The target is the glutaredoxin-like protein NrdH from Bacillaceae: MSKKIIVYTTNDCIECTMVKQVLTEEGIPFEVRDISVNHEYQKEVEKYGYLGVPVTIAGDKAVKGFTNELKEIIEMAKQEKLF

The starting binder is a nanobody: QVQLVETGGGLVQPGGSLRLSCTASGFTFSDYAMNWVRQAPGKGLEWLSRILPGIDLAKYADSVKGRFTISRDNAKNTLYLQMNSLQPDDTAVYFCARARIDMETARYYFDSWGQGTQVTVSS

The predicted pose of the binder on its target:
């Protein structure tokens, strides 16, 4: 049973590219929501309390940026994928 | 000007340990993925390990996994490689390399290299 991971991104965003790269490298499936092509995604980001991207969502956990908080999401997702 | 300088190489007996350092200057060290790569005598380059910017997450080649540990100290602009359980086939010149992500492919590529430090494992 896998949890859906969502990454909010935009065009020409190096940090967004790094988030997508690390999730792909770790074998973690995710959905991309690009705020530059759908402004409803920007509203969703704002509901989590953020004004910008990347924002990574796993269940009730939200992380902005390419930081060790993202590592926590990665570790959680890998543990759940073993089931 | 980007500079990477490796130190800490030397002669060591089989089973021994060494810690390599790579001191960086001329760029914002904490923004870049950093790598260790080696070249054994008469061989091509072998990638060993990568540590990502901003996340304490490392990756290793199978040949060194469990024996080598990569780390970084962003306050000192220094990359480290702790090498344990060294064997003769670990004899090589060890390089640190800076990597940049390609926005189109989302793959890292090396854009700067140090001059290397020699490690010799011999009884």
């Amino acid at each position: 049973m896998s949890k859906k991971i969502i990454v909010y991104t935009t065009n020409d965003c190096i940090e967004c590219t790094m988030v997508k790269q690390v999730l792909t490298e770790e074998g973690i499936p995710f959905e991309v929501r690009d705020i530059s092509v759908n402004h409803e995604y920007q509203k969703e980001v704002e509901k989590y309390g953020y004004l910008g991207v990347p924002v990574t969502i796993a269940g009730d956990k939200a992380v902005k940026g390419f930081t060790n908080e993202l590592k926590e999401i990665i570790e959680m997702a890998k543990q759940e994928k073993l089931f | 000007q980007v500079q990477l300088v490796e130190t800490g190489g030397g002669l060591v007996q089989p089973g021994g340990s060494l810690r390599l350092s790579c001191t960086a200057s001329g760029f914002t060290f904490s923004d870049y993925a950093m790598n260790w790569v080696r070249q054994a005598p008469g061989k091509g380059l072998e990638w060993l390990s990568r540590i990502l910017p901003g996340i304490d997450l490392a990756k290793y080649a199978d040949s060194v996994k469990g024996r080598f540990t990569i780390s970084r100290d962003n306050a000192k602009n220094t990359l480290y490689l702790q090498m344990n359980s060294l064997q003769p086939d670990d004899t090589a010149v060890y390089f640190c390399a800076r990597a940049r992500i390609d926005m189109e492919t989302a793959r890292y590529y090396f854009d700067s290299w140090g001059q290397g430090t020699q490690v010799t494992v011999s009884s």

The site takes in a largely helical stretch of the target, Asp12 to Glu26, and a patch from Phe66 to Lys71. The binder's CDR2 covers that patch and target Val22, with binder Arg50 and Lys59 salt-bridged to target Glu25. CDR3 lies along the target from Asp12 to Gln21. Numbering is sequential along each chain, not by an antibody scheme. All structures and outcomes here are computed predictions, not experimental measurements.

## Round 1: position 55

Under p.Ile55Asn, interaction with the target is predicted to be strongly disfavoured. Binder Ile55 rests against target Phe66, Thr67, Leu70 and Lys71, and with asparagine there the binder cannot be placed reliably. A polar amide probably suits this partly hydrophobic patch poorly. The starting design remains the current lead.

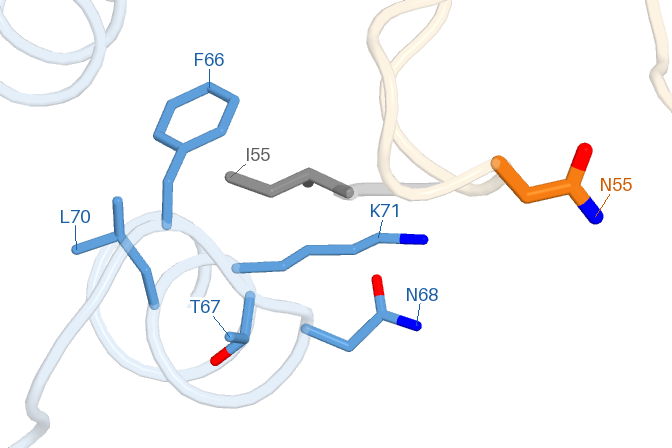
The p.Ile55Asn variant is overlaid on the earlier pose, old side chain gray and new orange, with target Phe66, Thr67, Asn68, Leu70 and Lys71 in blue. Each close-up shows one of several predicted models, with close polar atoms joined by dashes; the description keeps to bonds found in a majority of the models.

## Round 2: positions 50 and 55

The p.Arg50Val + p.Ile55Leu variant loses a great deal of predicted affinity, and no trustworthy complex emerges. Valine cannot keep the salt bridge to target Glu25, while leucine changes the branching against target Phe66. Either could be responsible.

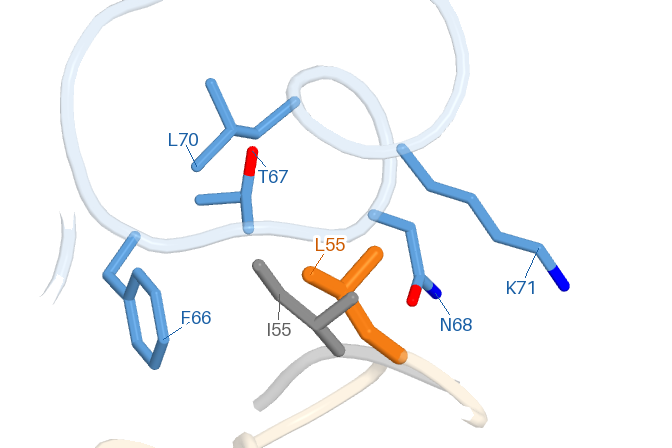
The p.Ile55Leu replacement is shown with target Phe66, Thr67, Asn68, Leu70 and Lys71.

## Round 3: position 53

If p.Pro53Asp is tested, it should come out far behind the current lead. Binder Pro53 sits against target Phe66, whereas the variant has no convincing binding mode. Putting a charge beside that ring, or losing proline's restraint on the loop, may be costly.

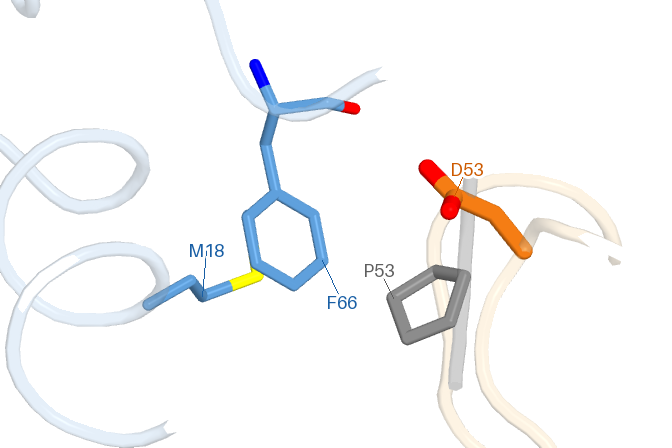
The p.Pro53Asp variant is overlaid on the earlier pose, beside target Met18 and Phe66.

## Round 4: position 57

The p.Leu57Gly mutant is predicted to be strongly affinity-reducing. Binder Leu57 only grazes target Val22, Glu26 and Ile74, yet glycine leaves the whole pose uncertain. Those contacts hardly explain it; leucine may help CDR2 hold its shape.

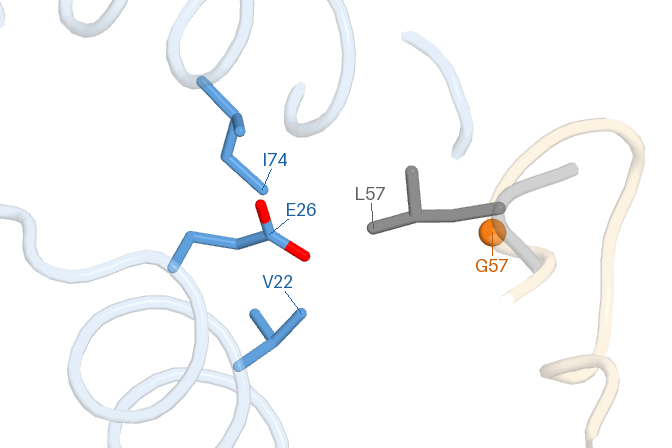
The p.Leu57Gly variant is overlaid on the earlier pose, near target Val22, Glu26 and Ile74.

## Round 5: positions 52 and 103

Our calculations indicate that p.Leu52Phe + p.Met103Leu favours complex formation, and this becomes the current lead. Binder Phe52 keeps leucine's partners, target Val22 and Phe66, perhaps filling that hydrophobic space better. Binder Leu103 retains target Asp12, Ile14 and Thr17 but lets go of Cys13.

Elsewhere, binder Lys59 gains a salt bridge to target Glu26, while binder Pro53 and Ile55 ease away from target Phe66 and Leu70, respectively. Neither replacement can be credited alone.

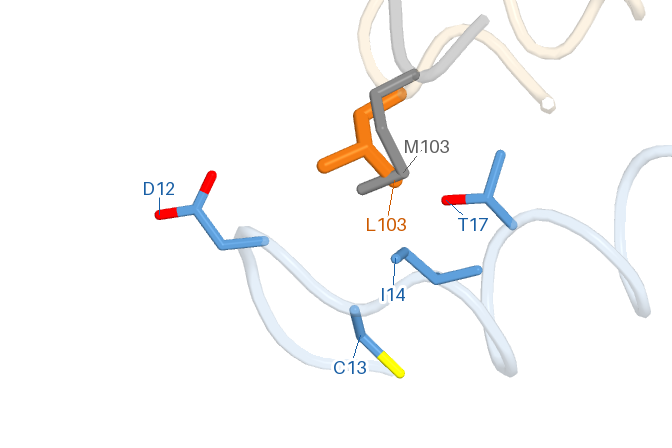
The p.Met103Leu replacement is shown with target Asp12, Cys13, Ile14 and Thr17.

## Round 6: positions 52 and 103

Under p.Phe52Asn + p.Leu103Gln, binding is expected to be disfavoured. Binder Asn52 still meets target Phe66 but loses Val22. Binder Gln103 keeps target Asp12 and Ile14, loses Thr17, and hydrogen-bonds to the backbone of Cys13 and Ile14. The new bonds apparently do not repay the lost hydrophobic packing.

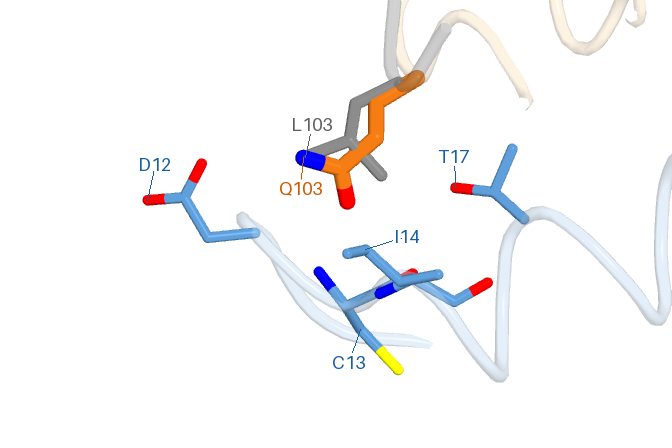
The p.Leu103Gln replacement is shown with target Asp12, Cys13, Ile14 and Thr17.

## Round 7: positions 53 and 106

If tested, p.Pro53Glu + p.Ala106Leu should fall far behind the current lead. There, binder Pro53 brushes target Met18 and Phe66, and binder Ala106 brushes target Thr17 and Gln21. Now Glu53 pairs with target Lys20, while Leu106 lies on target Phe66, Thr67, Asn68 and Lys71.

The two positions have traded sides of the site, suggesting a reoriented binder. Packing is also lost between binder Lys59 and target Glu25, and between binder Leu103 and target Asp12.

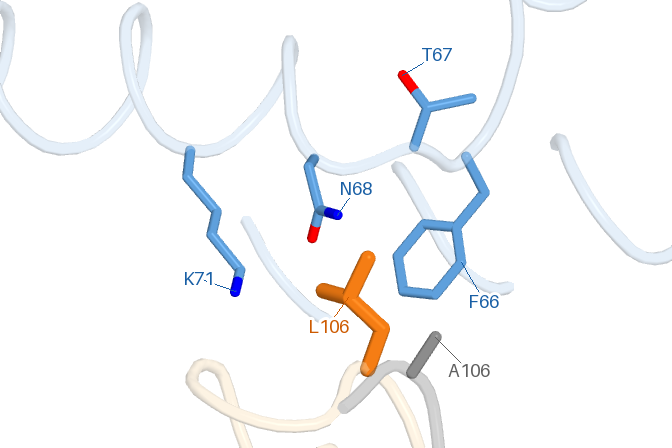
The p.Ala106Leu replacement is shown with target Phe66, Thr67, Asn68 and Lys71, the old binder overlaid on the new pose.

## Round 8: position 54

The p.Gly54Tyr mutant is computed to be affinity-reducing. Binder Gly54 skims target Phe66, Thr67 and Asn68, and tyrosine makes fuller contact with Phe66. That added packing does not explain the decline; the loop may pay for losing glycine's backbone freedom.

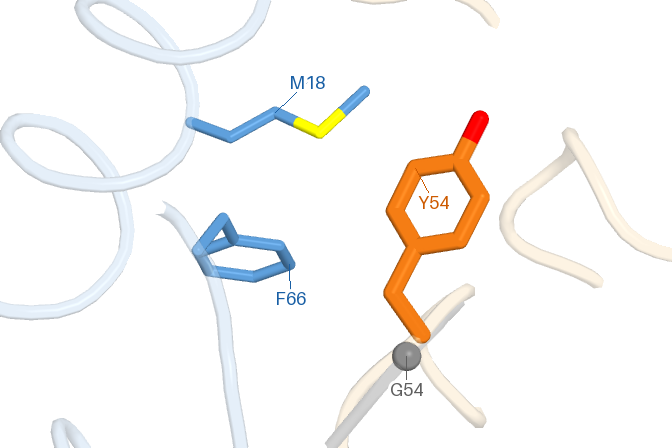
The p.Gly54Tyr replacement is shown with target Met18 and Phe66.

## Round 9: positions 54 and 56

Our calculations indicate that p.Gly54Asp + p.Asp56Glu disfavours complex formation. The pose changes, with binder Asp54 leaving the target's Phe66 patch to hydrogen-bond with Thr17 and pair with Lys20. Binder Asp56 hydrogen-bonds to target Asn68 and Lys71, but Glu56 merely grazes target Asp12. The new polar contacts seem a poor exchange for that anchorage.

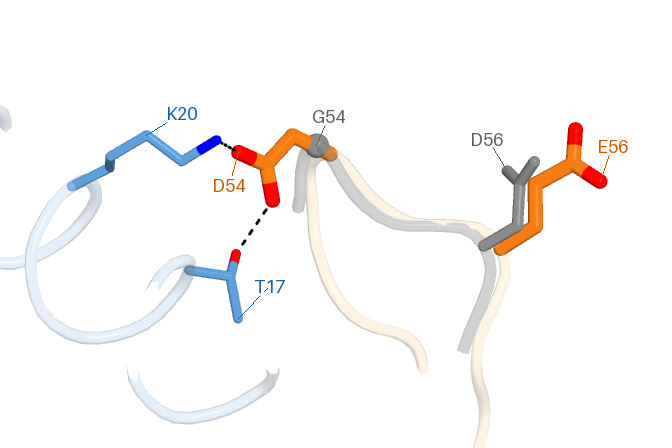
The p.Gly54Asp + p.Asp56Glu replacements are shown with target Thr17 and Lys20, the old binder overlaid on the new pose.

## Round 10: position 106

Under p.Ala106Glu, the modelled interaction is strongly disfavoured. Where alanine scarcely reaches the helix, binder Glu106 lies against target Thr17 and forms a salt bridge with Lys20. Binder Ile55 regains target Leu70, and binder Lys59 hydrogen-bonds to the backbone of target Glu25.

However, binder Ile101 loses target Gln21, and binder Leu103 loses target Thr17. In this background, accommodating glutamate may unsettle CDR3.

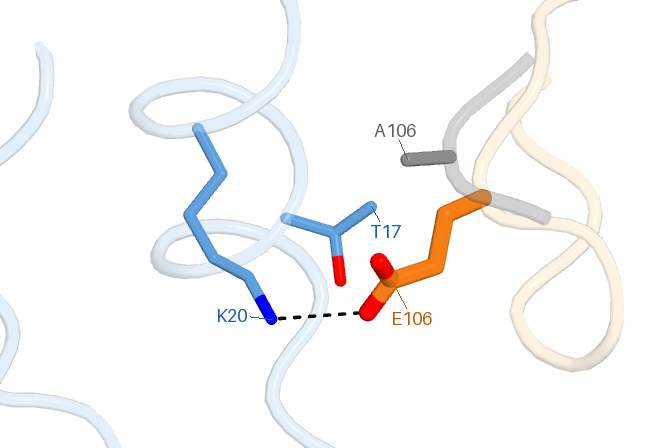
The p.Ala106Glu replacement is shown with target Thr17 and Lys20.

## Round 11: positions 54 and 102

The p.Gly54Tyr + p.Asp102Ser variant gains predicted affinity and becomes the current lead. Binder Tyr54 replaces glycine's glancing contacts with packing against target Met18 and Phe66. Binder Ser102, like the aspartate, only brushes target Thr17, and binder Leu103 loses its hold on that residue.

Since tyrosine alone is unfavourable in round 8, serine makes the difference, at least alongside Tyr54. Its contacts do not say why; altered loop shape or reduced negative charge are possibilities.

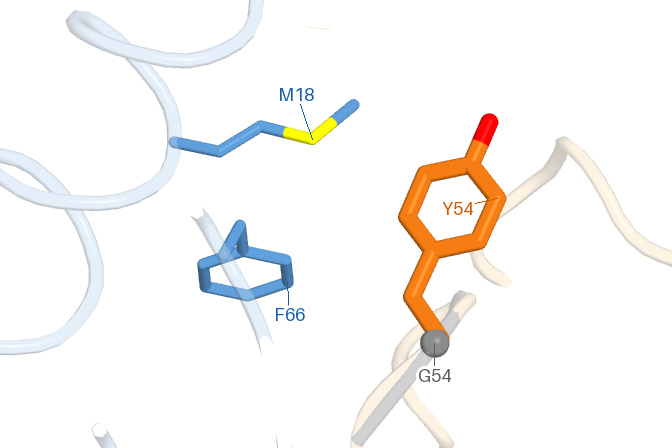
The p.Gly54Tyr replacement is shown with target Met18 and Phe66.

## Round 12: positions 52 and 56

If p.Phe52Trp + p.Asp56Trp is tested, it should trail the current lead by a wide margin. Binder Phe52 sits against target Val22 and Phe66, and binder Asp56 makes backbone hydrogen bonds to target Asn68 and Lys71. With two tryptophans, no dependable pose remains. Crowding is plausible, but cannot be pinned on either position.

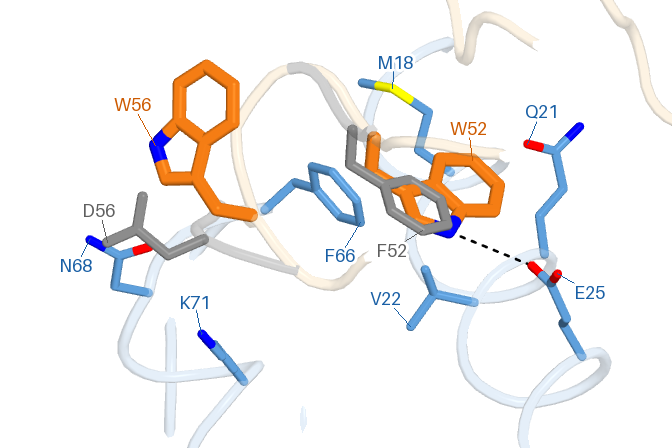
The p.Phe52Trp + p.Asp56Trp replacements are shown with target Met18, Gln21, Val22, Glu25, Phe66, Asn68 and Lys71.

## Round 13: positions 53 and 103

The p.Pro53Glu + p.Leu103Met mutant is predicted to be sharply affinity-reducing. Binder Glu53 contacts target Met18, as proline now does, and binder Met103 adds target Cys13 and Thr17 to Asp12 and Ile14. The contacts therefore offer little explanation. Suspicion falls on position 53, because rounds 3 and 7 also fare badly with an acid there.

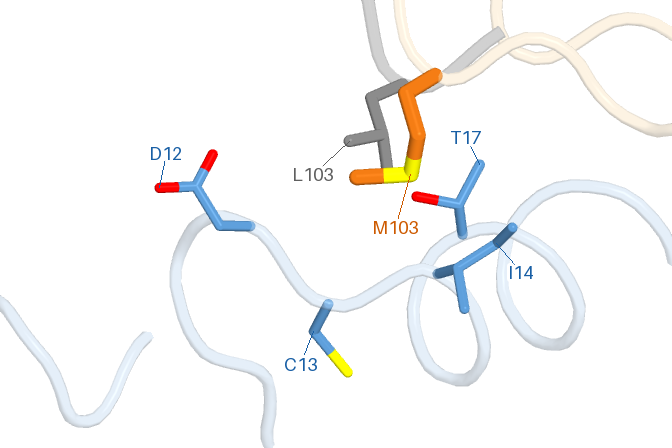
The p.Leu103Met replacement is shown with target Asp12, Cys13, Ile14 and Thr17.

## Round 14: position 106

Our calculations indicate that p.Ala106Glu now favours complex formation, making this the current lead. Binder Glu106 again exchanges alanine's light contacts for packing on target Thr17 and a salt bridge to Lys20, this time with nothing lost elsewhere.

Only binder Tyr54 and Ser102 distinguish this design from that of round 10. Removing binder Asp102 may spare glutamate a repulsion within CDR3, although Tyr54 could also contribute.

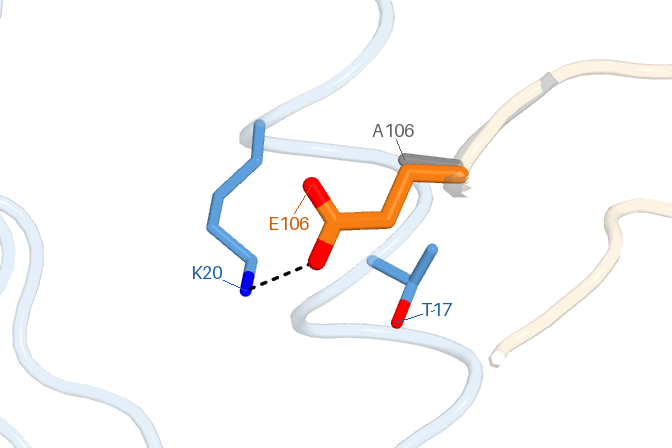
The p.Ala106Glu replacement is shown with target Thr17 and Lys20.

## Round 15: position 54

Under p.Tyr54Ile, interaction is predicted to be disfavoured. Binder Ile54 keeps target Phe66 but loses Met18, and binder Phe52 slips off target Phe66. The shorter, branched side chain seems less able to sustain this hydrophobic cluster.

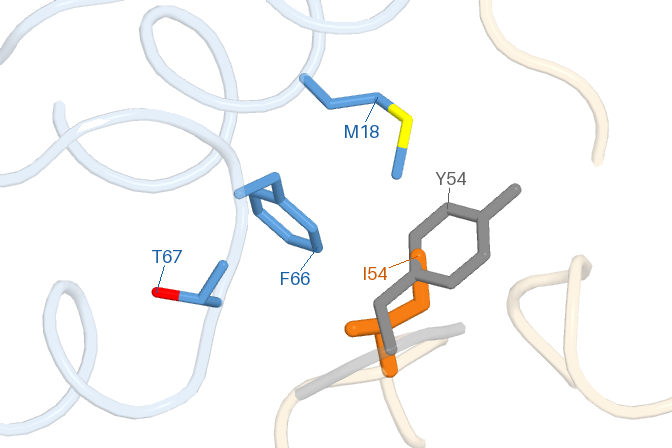
The p.Tyr54Ile replacement is shown with target Met18, Phe66 and Thr67.

## Round 16: position 99

The p.Ala99Ser variant keeps about the same predicted affinity. Neither side chain makes steady contact with the target, which probably explains the indifference. The current lead retains alanine.

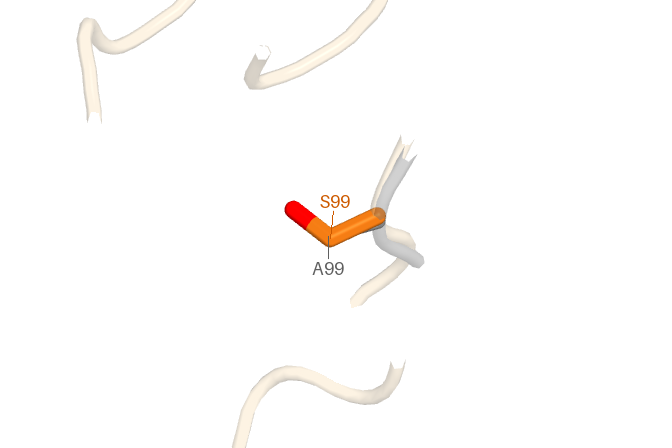
The p.Ala99Ser replacement is shown with no target residue close enough to draw.

## The resulting design

The best design comes from round 14 and is predicted to be far better than the start. It carries p.Leu52Phe + p.Gly54Tyr + p.Asp102Ser + p.Met103Leu + p.Ala106Glu, and its interface is modelled with confidence.

Its sequence is: QVQLVETGGGLVQPGGSLRLSCTASGFTFSDYAMNWVRQAPGKGLEWLSRIFPYIDLAKYADSVKGRFTISRDNAKNTLYLQMNSLQPDDTAVYFCARARISLETERYYFDSWGQGTQVTVSS

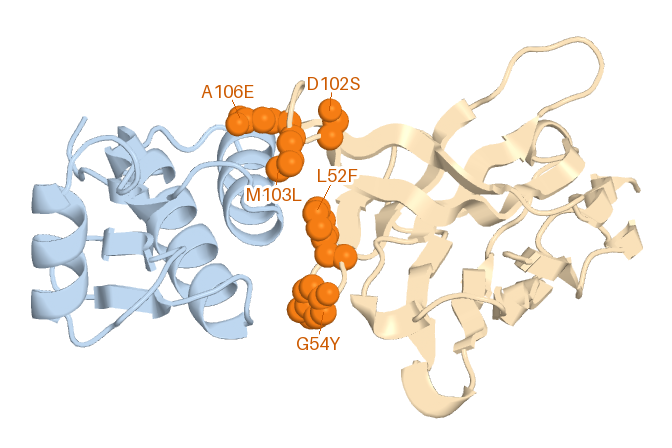
The whole final complex is shown with the target pale blue, the binder pale orange, and side chains that differ from the start as orange spheres.

## What this target wants

The predictions favour a hydrophobic CDR2 face over target Met18, Val22 and Phe66, with aromatic binder residues at 52 and 54, proline at 53 and isoleucine at 55. Around it, binder Asp56 makes backbone hydrogen bonds to target Asn68 and Lys71, and the binder's basic Arg50 and Lys59 meet target Glu25 and Glu26.

In CDR3, they favour aliphatic Ile101 and Leu103 around target Ile14, and Tyr108 against target Gln21. Binder Glu106 complements target Lys20, but helps only in the background containing binder Tyr54 and Ser102.

They argue against an acid at binder position 53, isoleucine at 54, asparagine at 55 and glycine at 57. Polar amides at 52 and 103, acids at 54 and 56 (aspartate and glutamate), tryptophans at 52 and 56, and valine at 50 with leucine at 55 are also disfavoured, though assessed only as pairs. An added salt bridge or hydrogen bond is not enough by itself: the predictions appear to reward it only when the surrounding packing survives.